An exposed phenylalanine marks the binding site on this target, an archease domain-containing protein from Planctomycetota. Beside it runs a strand whose backbone is free to pair with a binder, and beyond that lie helices bearing hydrophobic side chains.

The target sequence: MRSENSLSGLCPGRITFRVTSGYELFDHTADLGIRGFGRTSAEIVEAMTAGFYAAVGGLALREGGETCRVTVAGDDEAVLLRDYLAVLLLRLERQLQVLKIDRVVRFGGGELSVEGTWREVDEGRSEFCAR

The starting design, a 67-residue minibinder: MSSRRKHAYLLFSKRGAERLRRKAGISFARLLSGRAPMYIYIGEPSEEEEREIEELIREILEEARRA

Computed backbone of the complex, before any changes:
């Protein structure tokens, strides 16, 4: 059983314990970072998605949601992951929705495609970092 | 080993990305956003490189505690 550790300076993001896959948040004054690790590309996408939202805050979600598929195209994995996270950021900023991943359909061959559900953020019960 | 662990880093800070680049030899892609540029890396470091990266992250976190 792994225990949760919180890091001073991270707004409610938490470093989760050691596992075969997962994420860590790290922060120093003006620097904020997310490290994801895993054995497969799908695990990396899942870890970085979870870490990204953890860095945003403690987000409470409403029930239900809209099923979706998020697809980005590009020449290398870093660009794909970057553009995928940019889609998540824009959706959160514009519509207060987060992606709950059902599965990573593809991460390779010039594409990253993820199926899941857009879940509504319950703003009244959420704590957002960086006011 | 062909089944090395994969790692990805997302940094919202140019200084953080540069420190990781200098220490671990990691190159980063930049993304412009409405907040701050995001710098991202993904790769398959060896076990030795993983330890070096973990040590670097630990150093960054220790600096945060002392600030």
């Amino acid at each position: 059983m792994r225990s949760e550790n919180s890091l001073s300076g991270l707004c409610p993001g938490r470093i989760t314990f050691r596992v075969t896959s997962g994420y860590e948040l790290f922060d120093h004054t003006a620097d904020l970072g997310i490290r994801g690790f895993g054995r497969t590309s799908a695990e990396i996408v899942e870890a970085m998605t979870a870490g990204f939202y953890a860095a945003v805050g403690g987000l409470a979600l409403r029930e239900g949601g809209e099923t979706c598929r998020v697809t980005v195209a590009g020449d290398d994995e870093a660009v794909l992951l970057r553009d995928y996270l940019a889609v998540l950021l824009l959706r959160l900023e514009r519509q207060l929705q987060v992606l709950k991943i059902d599965r990573v359909v593809r991460f390779g061959g010039g594409e990253l495609s993820v199926e899941g559900t857009w879940r509504e953020v319950d703003e009244g019960r959420s704590e957002f970092c960086a006011r | 080993m062909s089944s090395r662990r994969k790692h990805a880093y997302l940094l919202f800070s140019k200084r953080g990305a540069e420190r990781l680049r200098r220490k671990a030899g990691i190159s980063f892609a930049r993304l412009l956003s409405g907040r701050a540029p995001m710098y991202i890396y993904i790769g398959e470091p060896s076990e030795e490189e993983e330890r070096e990266i973990e040590e670097l992250i630990r150093e960054i976190l220790e600096e945060a505690r002392r600030a």

All structures and outcomes here are computed, with no experiment behind them. Each step mutates the running best, initially this starting binder, whose first strand pairs with the target from Leu32 to Gly38.

Q: What happens to affinity with glutamine in place of Tyr9 and serine in place of Leu31?

A: Predicted affinity falls. Tyr9 lay against the target's Phe26 and Arg35, and Leu31 against its Arg82. Smaller polar groups probably cover these poorly, though the variant has no reliable pose to inspect.

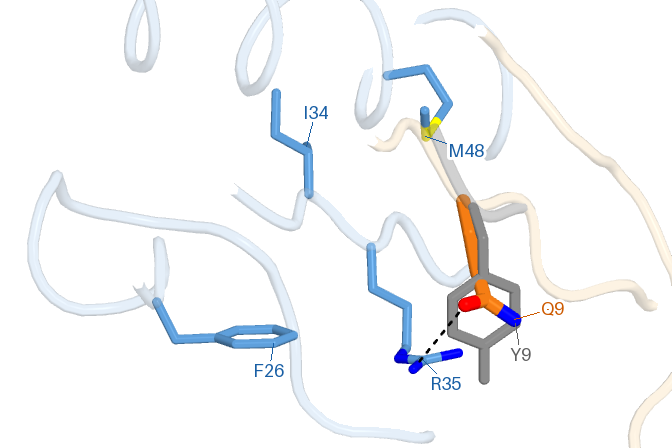
Glutamine (orange) in place of Tyr9 (gray), with target Phe26 and Arg35 in blue. Each close-up shows one of several predicted models, with close polar atoms joined by dashes; the text follows the consensus of the predictions, so the two can differ.

Q: Does a variant with glutamine in place of Lys6, tryptophan in place of Arg30 and threonine in place of Ala67 bind better or worse than the running best?

A: Worse; modelled binding drops. Lys6 touched the target's Thr40, Ser41 and Ile44, Arg30's backbone bonded to target Arg82, and Ala67 was peripheral. The new complex is too uncertain to assign blame.

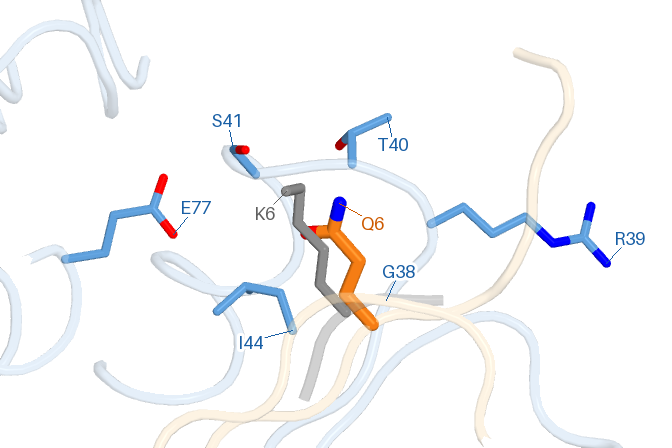
Glutamine in place of Lys6, near target Ser41, Ile44 and Glu77.

Q: Briefly: leucine in place of Arg5, phenylalanine in place of Ser13, and binding?

A: The pair impairs predicted binding. No clear pose emerges. Arg5 only grazed the target, but Ser13 gave target Asp31 a hydrogen bond that a phenyl ring cannot supply.

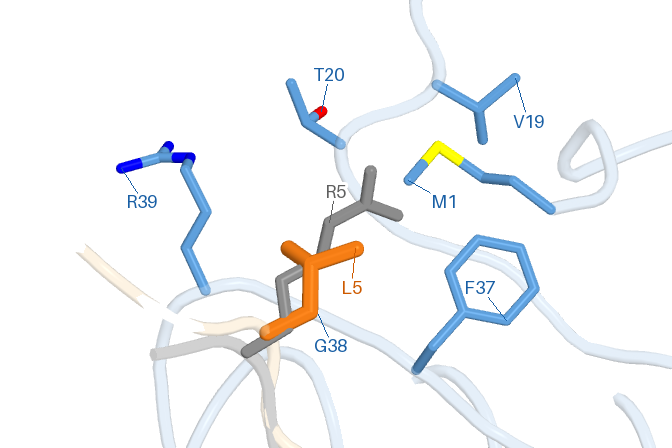
Leucine in place of Arg5, near target Val19, Phe37 and Arg39.

Q: How does affinity respond to leucine in place of Gly16, proline in place of Arg30 and valine in place of Ile42?

A: Predicted affinity holds steady, so the start stays. Position 16 loses its backbone bond to target Asp31, proline keeps the one to target Arg82, and Val42 trades the target's Phe107 for Leu81. Gains and losses may cancel.

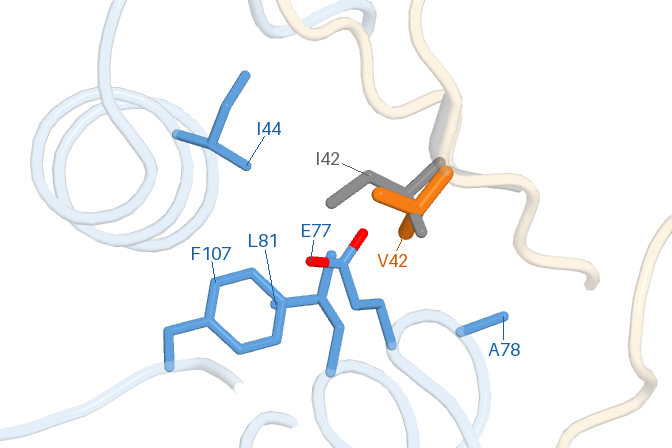
Valine in place of Ile42, near target Ala78, Leu81 and Phe107.

Q: Is binding better or worse with tyrosine in place of Leu10, arginine in place of Leu20 and alanine in place of Leu61?

A: Worse, as modelled, with no dependable pose. Leu10 rested on target Ile34, while Leu61 and, faintly, Leu20 met target Phe26. Replacing these leucines plausibly spoils the hydrophobic fit.

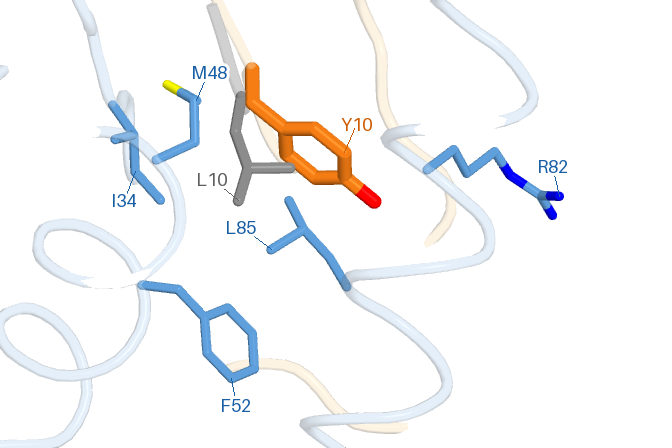
Tyrosine in place of Leu10, near target Ile34, Met48 and Leu85.

Q: Briefly: leucine in place of Lys6 and glutamate in place of Arg30?

A: They impair computed binding, and the binder's placement becomes unclear. Lys6 lay on target Ile44 with Glu77 nearby, so its charge may matter. Arg30 used its backbone, which makes glutamate's effect harder to read.

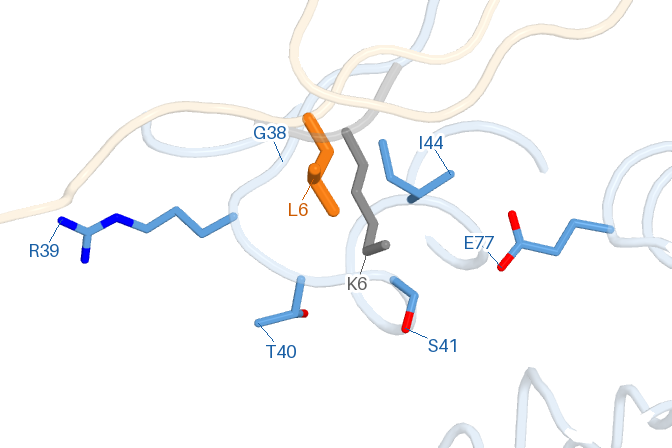
Leucine in place of Lys6, near target Ile44 and Glu77.

Q: What happens to affinity with lysine in place of Arg5 and asparagine in place of Lys6?

A: Expected affinity falls, and the pose is unresolved. The first mutation is conservative and peripheral, so suspicion rests on asparagine, which lacks lysine's reach across target Ile44 and generally suits strands poorly.

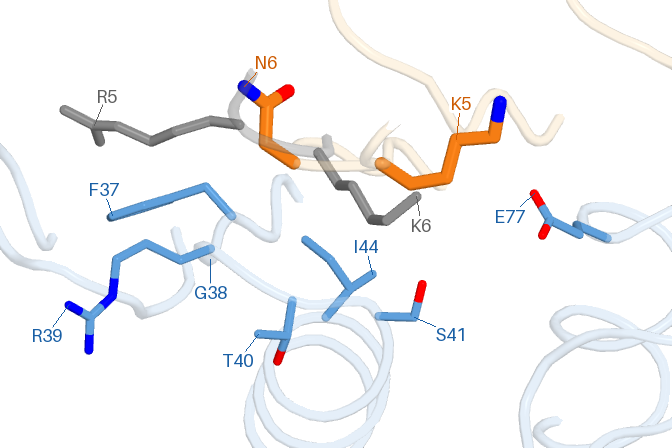
Lysine in place of Arg5 and asparagine in place of Lys6, near target Phe37 and Ile44.

Q: Does the binder do better or worse with asparagine in place of Lys6 and tyrosine in place of Arg15?

A: Worse; predicted binding drops, again without a settled pose. Arg15 only brushed the target's Ala30 and Asp31. Losing Lys6 has now gone badly with several different partners, which implicates it without isolating it.

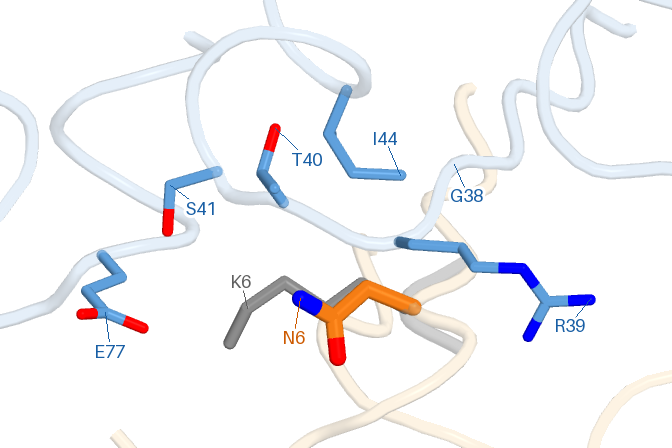
Asparagine in place of Lys6, near target Gly38, Ile44 and Glu77.

Q: Briefly: arginine in place of Lys6, and valine in place of both Ala8 and Ala29?

A: No real effect on predicted binding, so none is kept. Arg6 retains the backbone bond to target Gly38 and forms a salt bridge with Glu77, suggesting that a long, positive side chain suffices. Val8 adds the target's Ile44 and Leu81, and Val29 its Ala78, without net benefit.

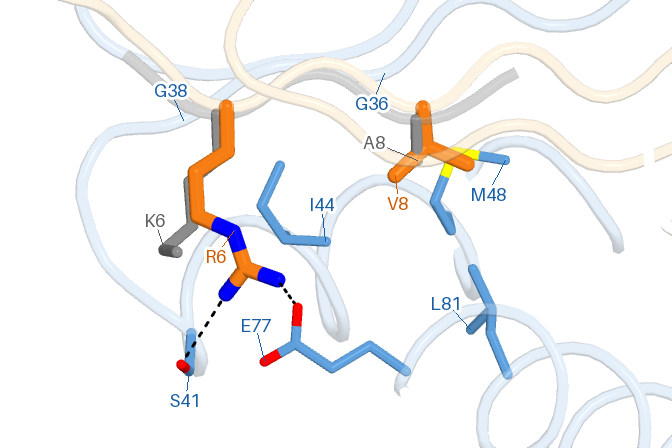
Arginine in place of Lys6 and valine in place of Ala8, near target Ile44, Met48 and Glu77.

Q: What happens to affinity with leucine in place of Gly16 and valine in place of Arg30?

A: Predicted affinity rises sharply, making this the running best. Leu16 exchanges a backbone bond to target Asp31 for hydrophobic contact with target Phe26. Val30 keeps the backbone bond to target Arg82, and Lys6 gains a salt bridge with target Glu77. Leu16 also appeared in the neutral variant with Pro30 and Val42, so valine's preference for strands may contribute.

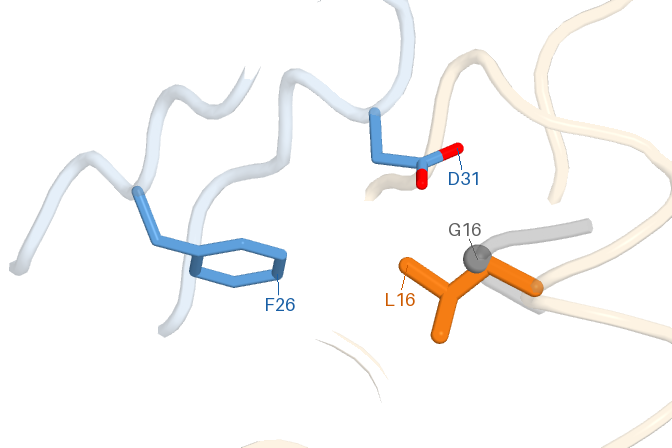
Leucine in place of Gly16, near target Phe26 and Asp31.

Q: Is binding better or worse with threonine in place of Leu10, aspartate in place of Ser13 and valine in place of Ile42?

A: Worse; modelled binding drops. Thr10 holds the target's Ile34 but no longer reaches Leu85. Asp13 loses the hydrogen bond to target Asp31, perhaps repelled by its like charge, while Val42 shifts from the target's Ile44 and Phe107 to Leu81.

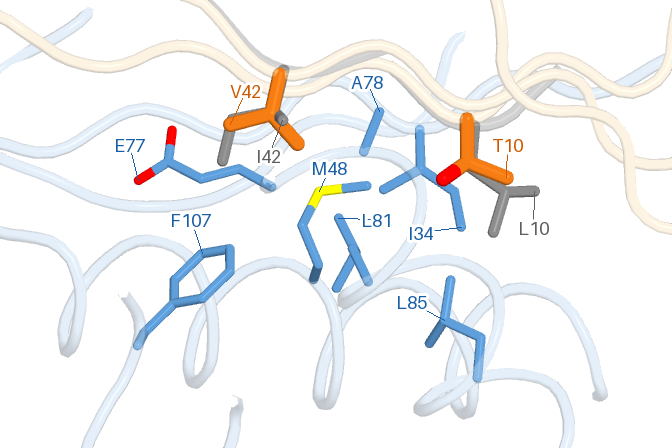
Threonine in place of Leu10 and valine in place of Ile42, near target Ile34, Leu81 and Leu85.

Q: Briefly: glutamine in place of Val30 and arginine in place of Ile42?

A: They severely impair predicted binding, leaving no trustworthy pose. Ile42 sat among the target's Ile44, Ala78 and Phe107, probably a poor home for a large charged group despite neighbouring Glu77. Losing Val30 may also cost.

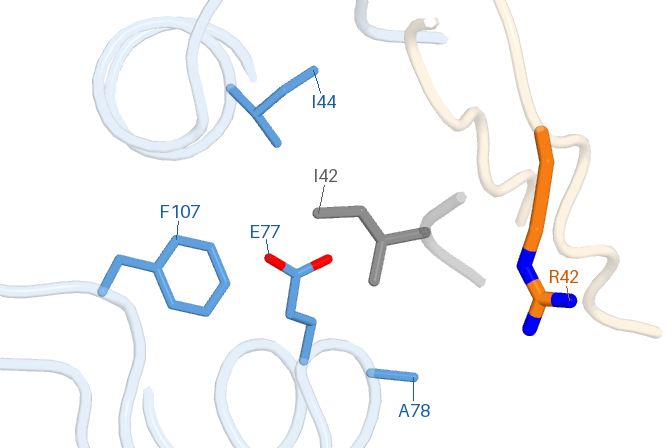
Arginine in place of Ile42, overlaid on the earlier pose near target Ile44, Glu77 and Phe107.

Q: How does affinity respond to aspartate in place of Phe12 and valine in place of Ile57?

A: Computed affinity falls. Asp12 keeps the backbone pairing with target Leu32 and gains a salt bridge with target Arg131, while Val57 picks up target Phe26. Losing the ring and placing negative charge beside target Asp31 apparently outweigh these gains.

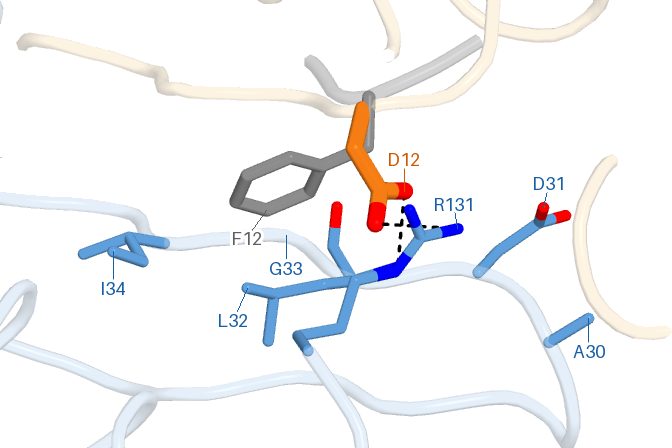
Aspartate in place of Phe12, near target Asp31, Leu32 and Arg131.

Q: Does a variant with tyrosine in place of His7, valine in place of Ile42 and alanine in place of Leu61 bind better or worse?

A: Better; predicted binding improves, and all three carry forward. Tyr7 spans the target's Arg35 and Phe37, where histidine met only Phe37. Val42 again reaches target Leu81, Ala61 gives up target His28, and Ser13 releases target Asp31. The larger ring is a plausible contributor, but it is never tested alone.

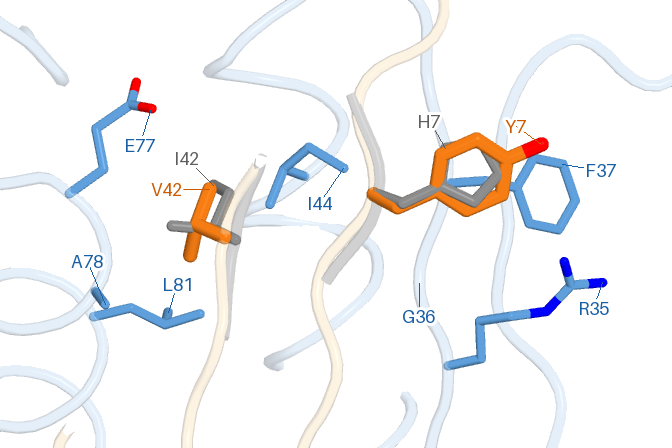
Tyrosine in place of His7 and valine in place of Ile42, near target Arg35, Phe37 and Leu81.

Q: Briefly: tryptophan in place of both Arg5 and the binder's Arg35, with aspartate in place of Phe12?

A: They greatly impair modelled binding, and no convincing pose remains. Phe12 covered the target's Leu32, Gly33 and Ile34, while the arginines touched its Phe37 and Arg131. Asp12 is again suspect, though the bulky tryptophans may share the blame.

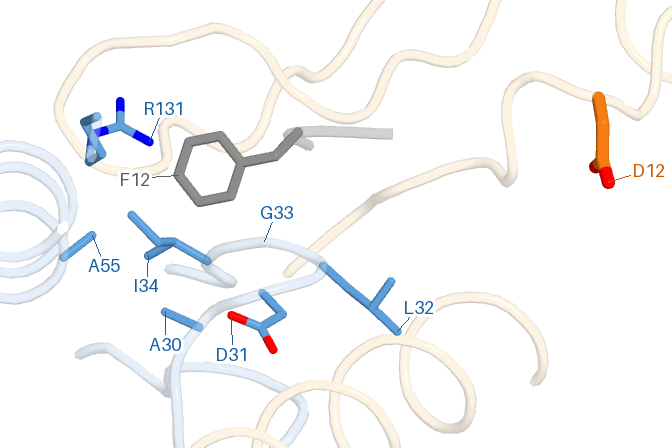
Aspartate in place of Phe12, overlaid on the earlier pose near target Asp31, Leu32 and Ile34.

Q: What happens to affinity with isoleucine in place of Leu56 and asparagine in place of Arg65?

A: Predicted affinity rises, giving a new running best. Asn65 rests on target Thr29, whereas arginine had no lasting contact, so a compact polar group may suit this loop. Leu16 now meets target Leu32, and Ala61 target Asp27. Position 56 stays off the interface, so any effect is presumably indirect.

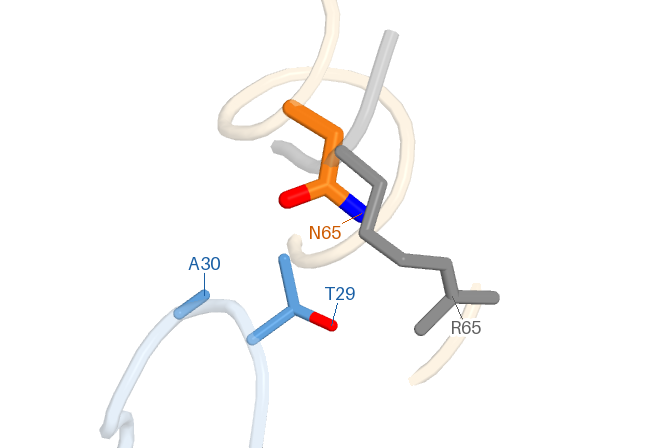
Asparagine in place of Arg65, near target Thr29 and Ala30.

Q: Is binding better or worse with threonine in place of Leu10 and arginine in place of Asn65?

A: Far worse; computed binding drops steeply. Position 65 loses target Thr29, and the binder's Ile60 leaves target Leu32. Thr10 keeps leucine's contacts with target Ile34, so contacts alone hardly explain the size of the fall. A polar group in these oily surroundings may add to it.

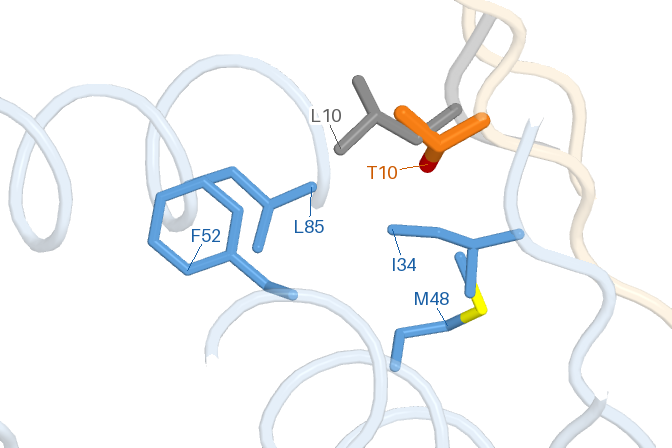
Threonine in place of Leu10, near target Ile34, Met48 and Phe52.

Q: Briefly: isoleucine in place of Ala8 and phenylalanine in place of Leu11?

A: They badly impair predicted binding, and the binder cannot be placed reliably. Ala8 faced target Met48, and Leu11 target Phe26. Valine was tolerated at position 8, but these bulkier groups may crowd the paired strands apart.

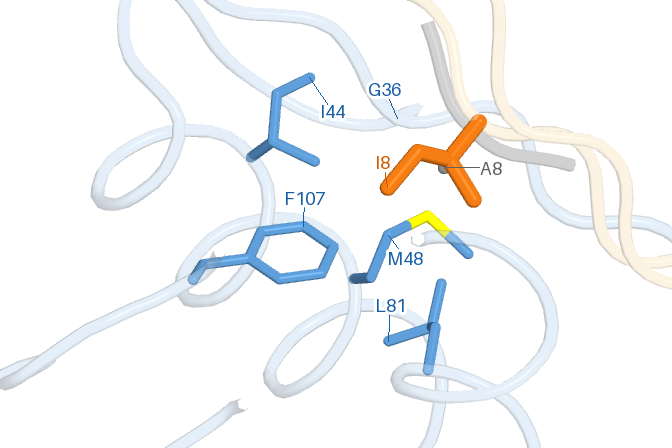
Isoleucine in place of Ala8, near target Ile44, Met48 and Leu81.

The best design overall carries Tyr7, Leu16, Val30, Val42, Ile56, Ala61 and Asn65. Its interface is confidently modelled, and it is predicted to bind far better than the start.

Its sequence: MSSRRKYAYLLFSKRLAERLRRKAGISFAVLLSGRAPMYIYVGEPSEEEEREIEEIIREIAEEANRA

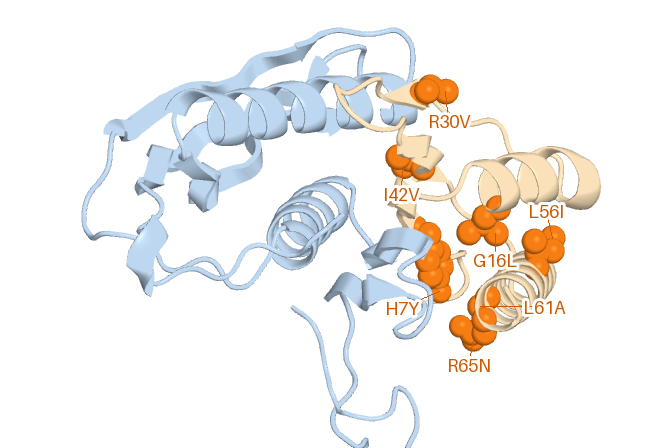
The final complex, with the target pale blue, the binder pale orange and mutated side chains as orange spheres.

The predictions favor a binder strand whose positions 6, 8, 10 and 12 pair with the target's Gly38, Gly36, Ile34 and Leu32. Along it they favor a long, positive side chain at 6 for target Glu77, a small one at 8, leucine at 10 and phenylalanine at 12. On the opposite face, Tyr7, Tyr9 and Leu11 cover the target's Phe37, Arg35 and Phe26, with the binder's Glu54 countering that arginine.

Around the strand, the favored design sets Ala29, Leu31, Ile40 and Val42 against the target helix bearing Ala78, Leu81 and Arg82, with valine at binder position 30. Leu16 and Ile60 meet target Leu32, and Asn65 meets target Thr29.

Because mutations came in groups, each preference is an inference. Still, the predictions argue against removing the charge at 6, crowding 8 and 11, putting polar groups at 10, aspartate at 12 or 13, or arginine at 42.